# Side-chain swaps in a nanobody against a Streptomyces YciI family protein

The target is a YciI family protein from Streptomyces, possibly a single domain of it. The site combines a helical surface with a strand whose backbone is available for hydrogen bonding.

Target sequence: MSYYVLDYSYVDDYLERRDAYRQAHLDLIRESHRRGDLVMAGAMTEAPPRGLIVWRSDGPGPAEEFVRKDPYVANGLVDKWSIRPWHVVDL

Starting nanobody (VHH): EVQLVESGGGLVQPGGSLRLSCAASGRALSDFDMAWFRQAPGQEREFVAGIGAFDGRILYADSVRGRFTNSRDNSKNTLYLQMNSLRAEDTAVYYCAASETYTSSDPIEASDINYWGQGTLVTVSS

Predicted starting complex, target first:
Amino acid sequence: MSYYVLDYSYVDDYLERRDAYRQAHLDLIRESHRRGDLVMAGAMTEAPPRGLIVWRSDGPGPAEEFVRKDPYVANGLVDKWSIRPWHVVDL
Amino acid sequence: EVQLVESGGGLVQPGGSLRLSCAASGRALSDFDMAWFRQAPGQEREFVAGIGAFDGRILYADSVRGRFTNSRDNSKNTLYLQMNSLRAEDTAVYYCAASETYTSSDPIEASDINYWGQGTLVTVSS
Repeated sequence: MSYYVLDYSYVDDYLERRDAYRQAHLDLIRESHRRGDLVMAGAMTEAPPRGLIVWRSDGPGPAEEFVRKDPYVANGLVDKWSIRPWHVVDL
Repeated sequence: EVQLVESGGGLVQPGGSLRLSCAASGRALSDFDMAWFRQAPGQEREFVAGIGAFDGRILYADSVRGRFTNSRDNSKNTLYLQMNSLRAEDTAVYYCAASETYTSSDPIEASDINYWGQGTLVTVSS
């Protein structure tokens, strides 16, 4: 099990445009969390707007699958995304 | 950590062909977004071709599209670049590159590369 960060660069008007897709997006988040893959998700809405979704999974596959299914990606709210391994400090 | 070793470079006439290989060791190529970059004397490294780790997307710089074919063989842990219709401007040191960042970017950014090979020289001369 490793940590991964899914990083969304949102288009400038994503807050105005997301209403049509937000319920489906949040449902996907909740399902991914219920499966034990998604740890937390949030958005930074100040310019430039970004989304961060943290994963704990056996490889980046669950995060990649999420990107494929995400209505935010399919409908052009996400300008660019990346998935990066995240080496978490033990506290 | 992954080690990348390029081979297959050499001297070729314009219009000729070469096939470059990049043998990886230490980790599987399938774990990375893979790319070829090249560097001519006095120039910065430029993107040539890429293969996405999960989606298998295949990317080419406009200058090589239709002439070069990028592929990989996971059973041999090797990345290939078939270069056809070579031109003098293709003369460069060619680098195999691997990134742990999986991205929607086109091209794959040099700043995202974690591991570089040592390079193999391709010279296209009349």

Numbering is sequential along each chain and follows no antibody scheme. Initially, binder F54 in CDR2 rests on the target's helical P60 and E64, while CDR3 residues 100 to 104 follow the target strand between W81 and P85. All structures and binding changes described here are computed predictions, not experimental observations. Each candidate is compared with the parent sequence, the best design up to that point.

## Y102R

Binder Y102 lies against target P60 and I83 and pairs its backbone with that of I83. With arginine here, the modelled interface improves greatly, and the swap is carried forward.

R102 keeps the backbone bond, contacts target E64, W81 and I83, and forms a salt bridge with E64. Binder F54 also leaves target P60 and gains V67 and R68. Arginine probably suits this spot because its long stem can cover nonpolar residues while its charged tip reaches the glutamate.

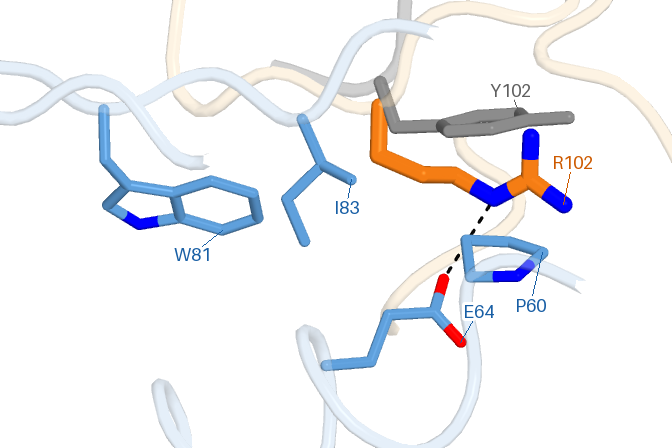
Y102R beside target P60, E64, W81 and I83, with the old side chain gray, the new one orange and target residues blue. Throughout, dashed lines are the polar contacts of just the one model drawn; some don't hold up in repeat predictions, and the text doesn't count them.

## D31E + I113V

Neither binder D31 in CDR1 nor I113 in CDR3 has a steady target contact. Predicted binding is stronger, and both swaps enter the parent sequence.

The new residues also lack steady contacts. Elsewhere, binder D106 gains a salt bridge with target K80, while binder E100 loses target P85 and binder T103 loses its hydrogen bond to target W81. An indirect adjustment of CDR3 is plausible, but neither swap can be credited individually.

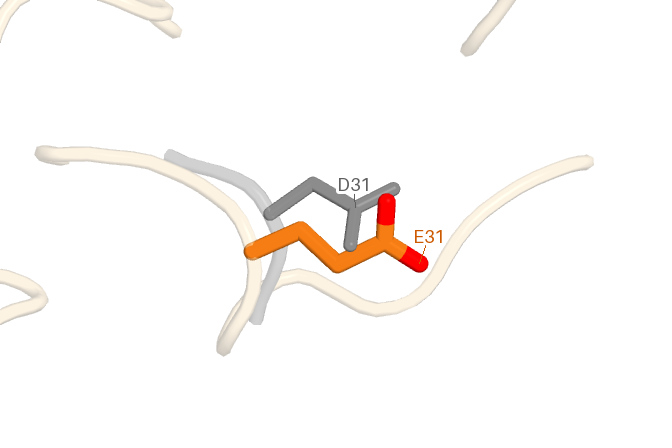
D31E, with no target residue near enough to be drawn.

## S104P

Binder S104 sits against target W81 and hydrogen-bonds to its backbone, partly through its own main chain. Proline is predicted to be strongly deleterious.

P104 still touches W81, but the hydrogen bonds disappear. Proline has neither an amide hydrogen nor a hydroxyl, which likely undoes the attachment to the strand.

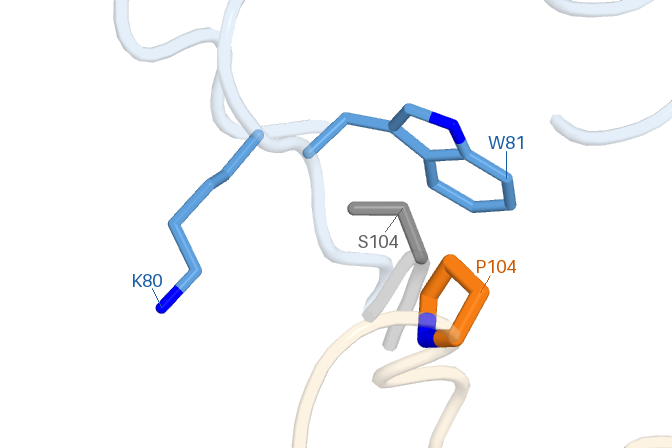
S104P beside target K80 and W81.

## T101D

In CDR3, binder T101 leans on target R84. The modelled interface deteriorates with aspartate in its place.

D101 keeps the contact and adds a salt bridge with R84, so the contacts alone do not explain the loss. Threonine's branched, partly nonpolar shape may fit better, or the new charge may be costly to strip of water.

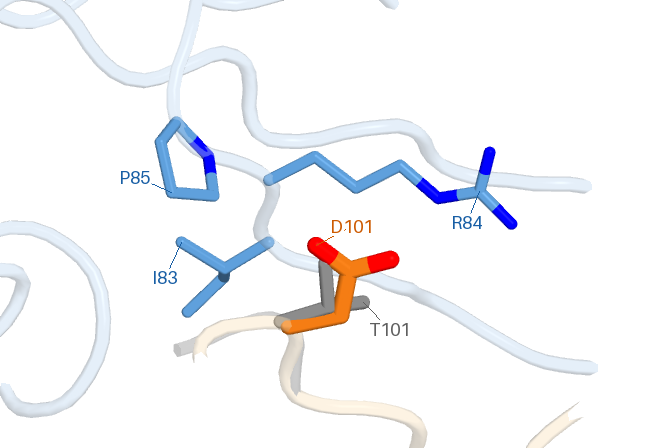
T101D near target I83, R84 and P85.

## D112R

Binder D112, also in CDR3, forms a salt bridge with target R84 in the parent sequence. Predicted binding is much weaker for this candidate.

R112 puts a positive charge close to R84, presumably replacing attraction with repulsion.

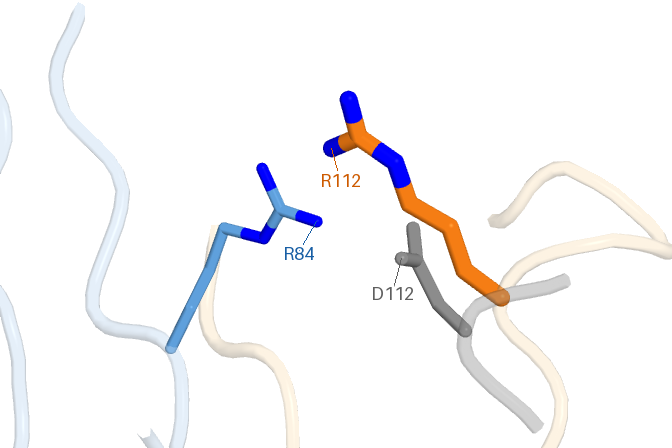
D112R next to target R84.

## F54Q + S104D

Binder F54 now nestles against target E64, V67, R68 and W81, with a backbone hydrogen bond to R68, while binder S104 bonds to W81. Together the swaps are predicted to be highly deleterious.

No reliable bound arrangement emerges, so new contacts cannot be assigned. Losing the aromatic ring, adding charge beside the strand, or both could be responsible.

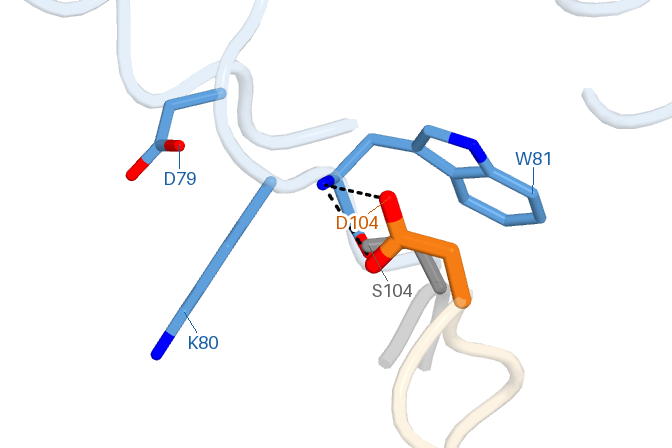
S104D beside target D79, K80 and W81.

## F54H + S104N

This candidate alters the same binder pair, F54 spanning the target's helix and W81, and S104 on its strand. The modelled interface deteriorates sharply.

H54 retains only target W81. N104 preserves the hydrogen bonds and adds target K80, while binder E100 regains target P85 and binder T103 engages target W81 and S82. The lost helix contacts seem the likelier cause, although the swaps are not separated.

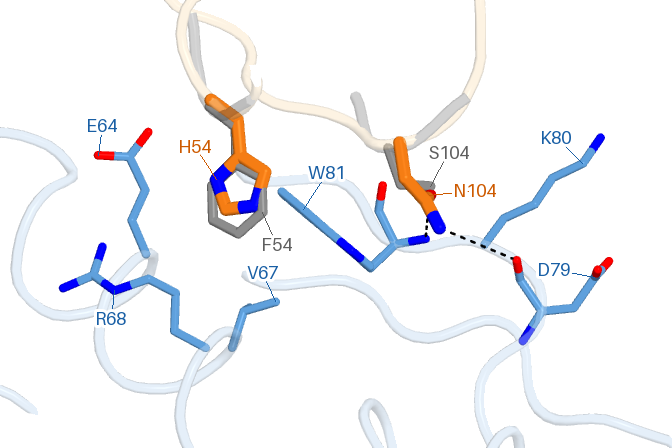
F54H + S104N among target E64, V67, R68, D79, K80 and W81.

## F54L + D106L

Binder F54 covers the patch around target V67, and D106 in CDR3 pairs with target K80. With leucine at both positions, predicted binding is far weaker.

The nanobody cannot be placed with confidence. Leucine offers neither a flat ring nor a negative charge, and either absence might matter.

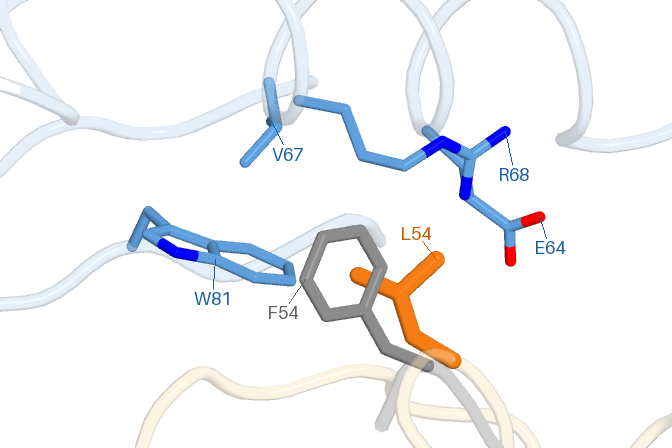
F54L beside target E64, V67, R68 and W81.

## F54I

Here the only swap is at binder F54, which touches target E64, V67, R68 and W81. Isoleucine is predicted to be strongly deleterious.

The binding geometry becomes uncertain. Because this swap stands alone, it suggests that hydrophobicity is insufficient and that the patch favors phenylalanine's broad, nonpolar ring.

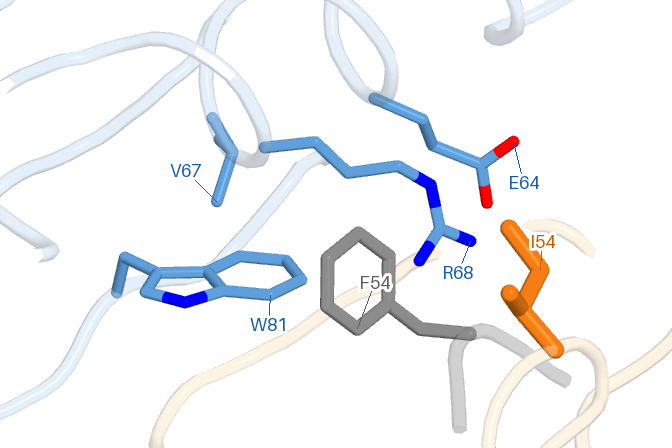
F54I laid onto the parent's pose, with target E64, V67, R68 and W81.

## T103H

Binder T103 only grazes target W81 and S82. Predicted binding is weaker with histidine.

H103 brushes the same residues and target R84, which leaves the result unexplained. One possibility is that threonine, a good strand former, helps keep CDR3 extended.

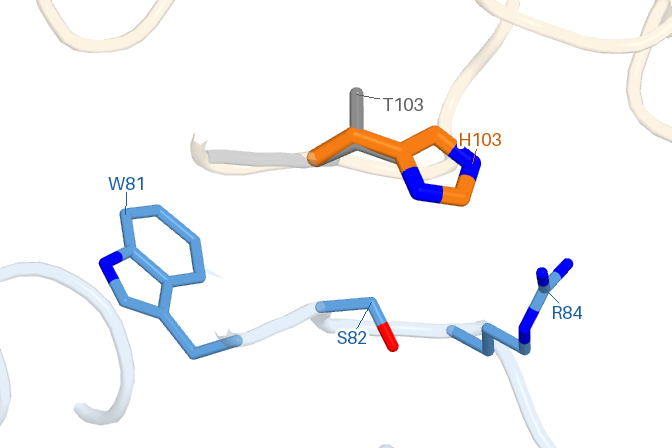
T103H near target W81, S82 and R84.

## R102Y

Binder R102 pairs with target E64, lies on W81 and I83, and bonds to the I83 backbone. On returning to tyrosine, the modelled interface deteriorates greatly.

No dependable pose remains. The result mirrors the first candidate and supports the inference that a long, positive side chain suits this position.

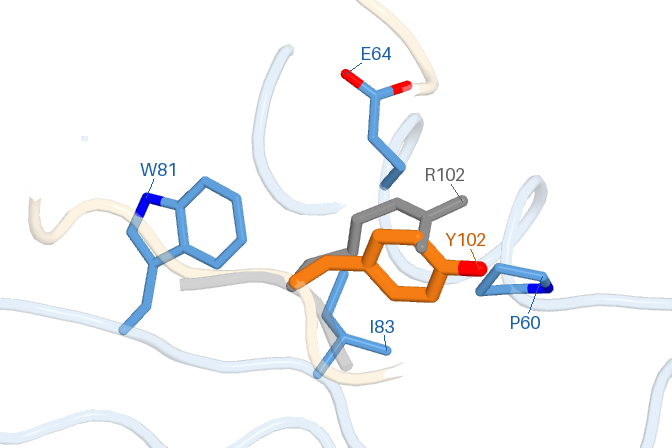
R102Y beside target P60, E64, W81 and I83.

## T101S + S105N

Binder T101 contacts target R84, whereas S105 in CDR3 scarcely reaches target K80. The combination is predicted to be deleterious.

S101 still meets R84, and N105 only skims target D79 and K80. The contacts hardly change; threonine's missing methyl group could matter, but so could the asparagine.

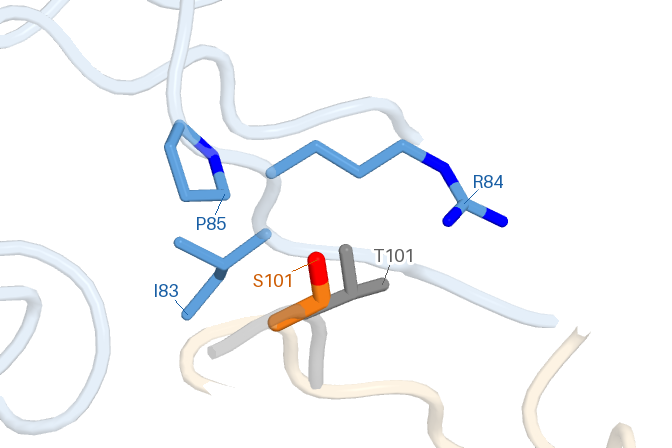
T101S near target I83, R84 and P85.

## S104R

Binder S104 holds the backbone of target W81 through hydrogen bonds. Arginine makes predicted binding much weaker.

The complex has no trustworthy geometry. A long, charged side chain may be hard to accommodate where the backbones approach so closely.

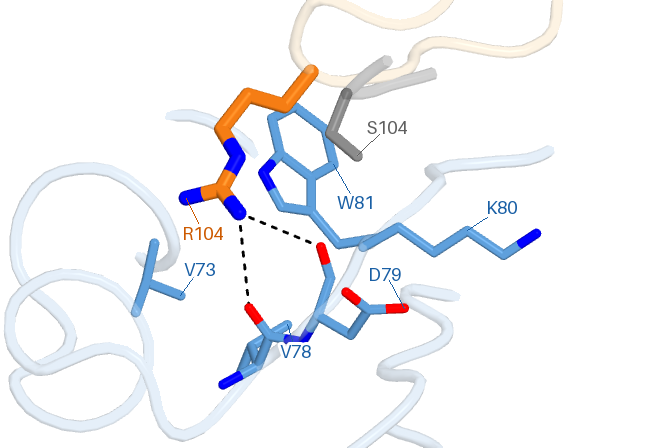
S104R among target V73, V78, D79, K80 and W81.

## F54L + S105N

Binder F54 spans the target's helix and W81, while binder S105 makes glancing contact with target K80. The modelled interface deteriorates severely.

New contacts cannot be read reliably. Since S105N also appears in a candidate with a milder loss, the missing ring is the more plausible cause.

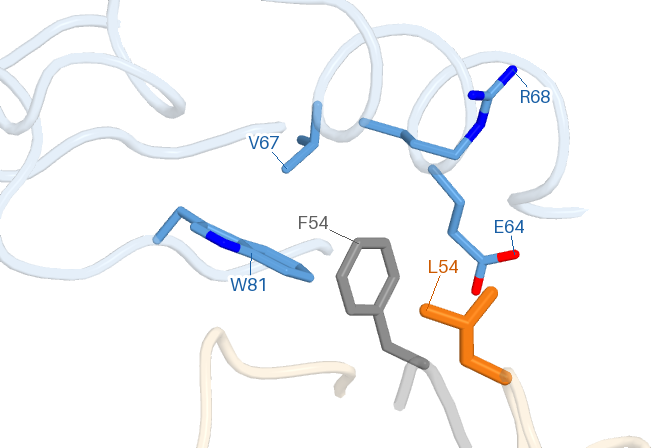
F54L near target E64, V67, R68 and W81.

## F54L + D112G

These swaps replace binder F54, on the target's helix, and binder D112, the partner of target R84. Predicted binding is far weaker than for the parent sequence.

No convincing pose is found. Both the ring and the acidic group are gone, and glycine may loosen the loop, so the cause cannot be assigned to one swap.

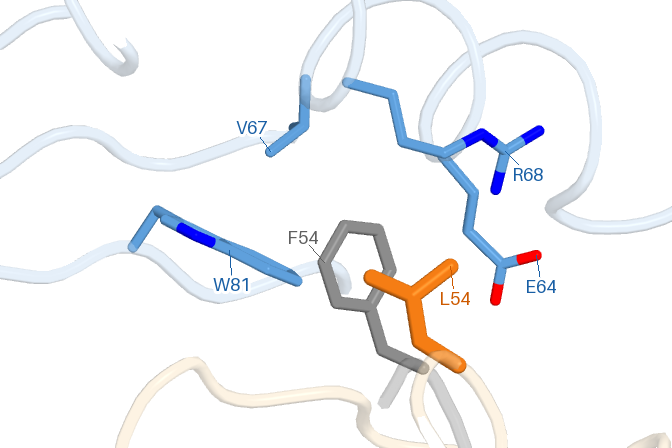
F54L with target E64, V67, R68 and W81.

## T101W + D112E

Binder T101 and D112 both meet target R84, by packing and by a salt bridge respectively. Enlarging both is predicted to be highly deleterious.

The nanobody's placement is unresolved. Glutamate preserves the charge, so its extra length or tryptophan's bulk may crowd R84.

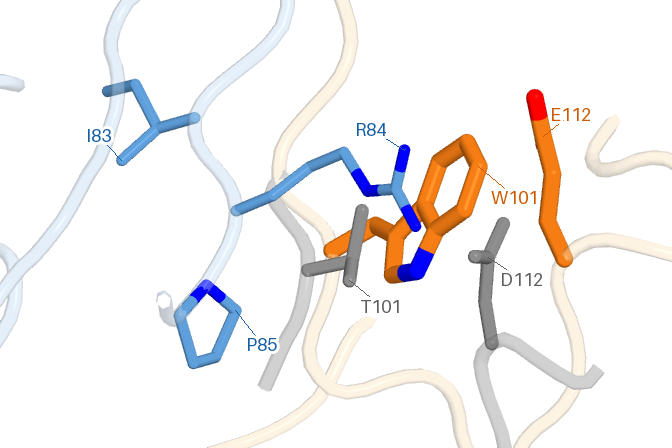
T101W + D112E beside target I83, R84 and P85.

## D31E + Y102R + I113V

The best design overall carries these three swaps. Its predicted binding is much stronger than that of the starting nanobody, though confidence in the modelled interface is only moderate.

Final sequence: EVQLVESGGGLVQPGGSLRLSCAASGRALSEFDMAWFRQAPGQEREFVAGIGAFDGRILYADSVRGRFTNSRDNSKNTLYLQMNSLRAEDTAVYYCAASETRTSSDPIEASDVNYWGQGTLVTVSS

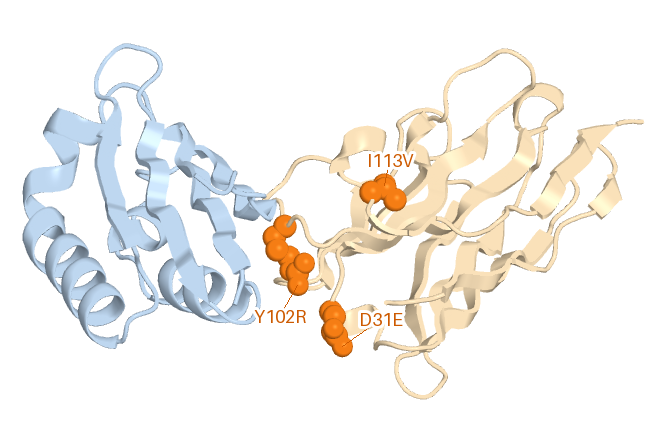
The final complex, with the target pale blue, the binder pale orange and side chains that differ from the start as orange spheres.

The predictions favor a binder that engages both helix and strand. Phenylalanine at binder position 54 covers target E64, V67, R68 and W81, and arginine at binder position 102 pairs with target E64 while bonding to the I83 backbone. A small serine at binder position 104 secures the backbone of target W81. Binder aspartates 106 and 112 complement target K80 and R84, and threonine is preferred at binder positions 101 and 103. Binder E31 and V113 are favored as a pair, apparently indirectly.

The predictions argue against replacing the binder's F54 ring, placing proline or arginine at 104, restoring tyrosine at 102, or reversing the charge at 112. They also caution against adding a salt bridge for its own sake: aspartate at binder position 101 pairs with target R84, yet is predicted to bind more weakly than threonine.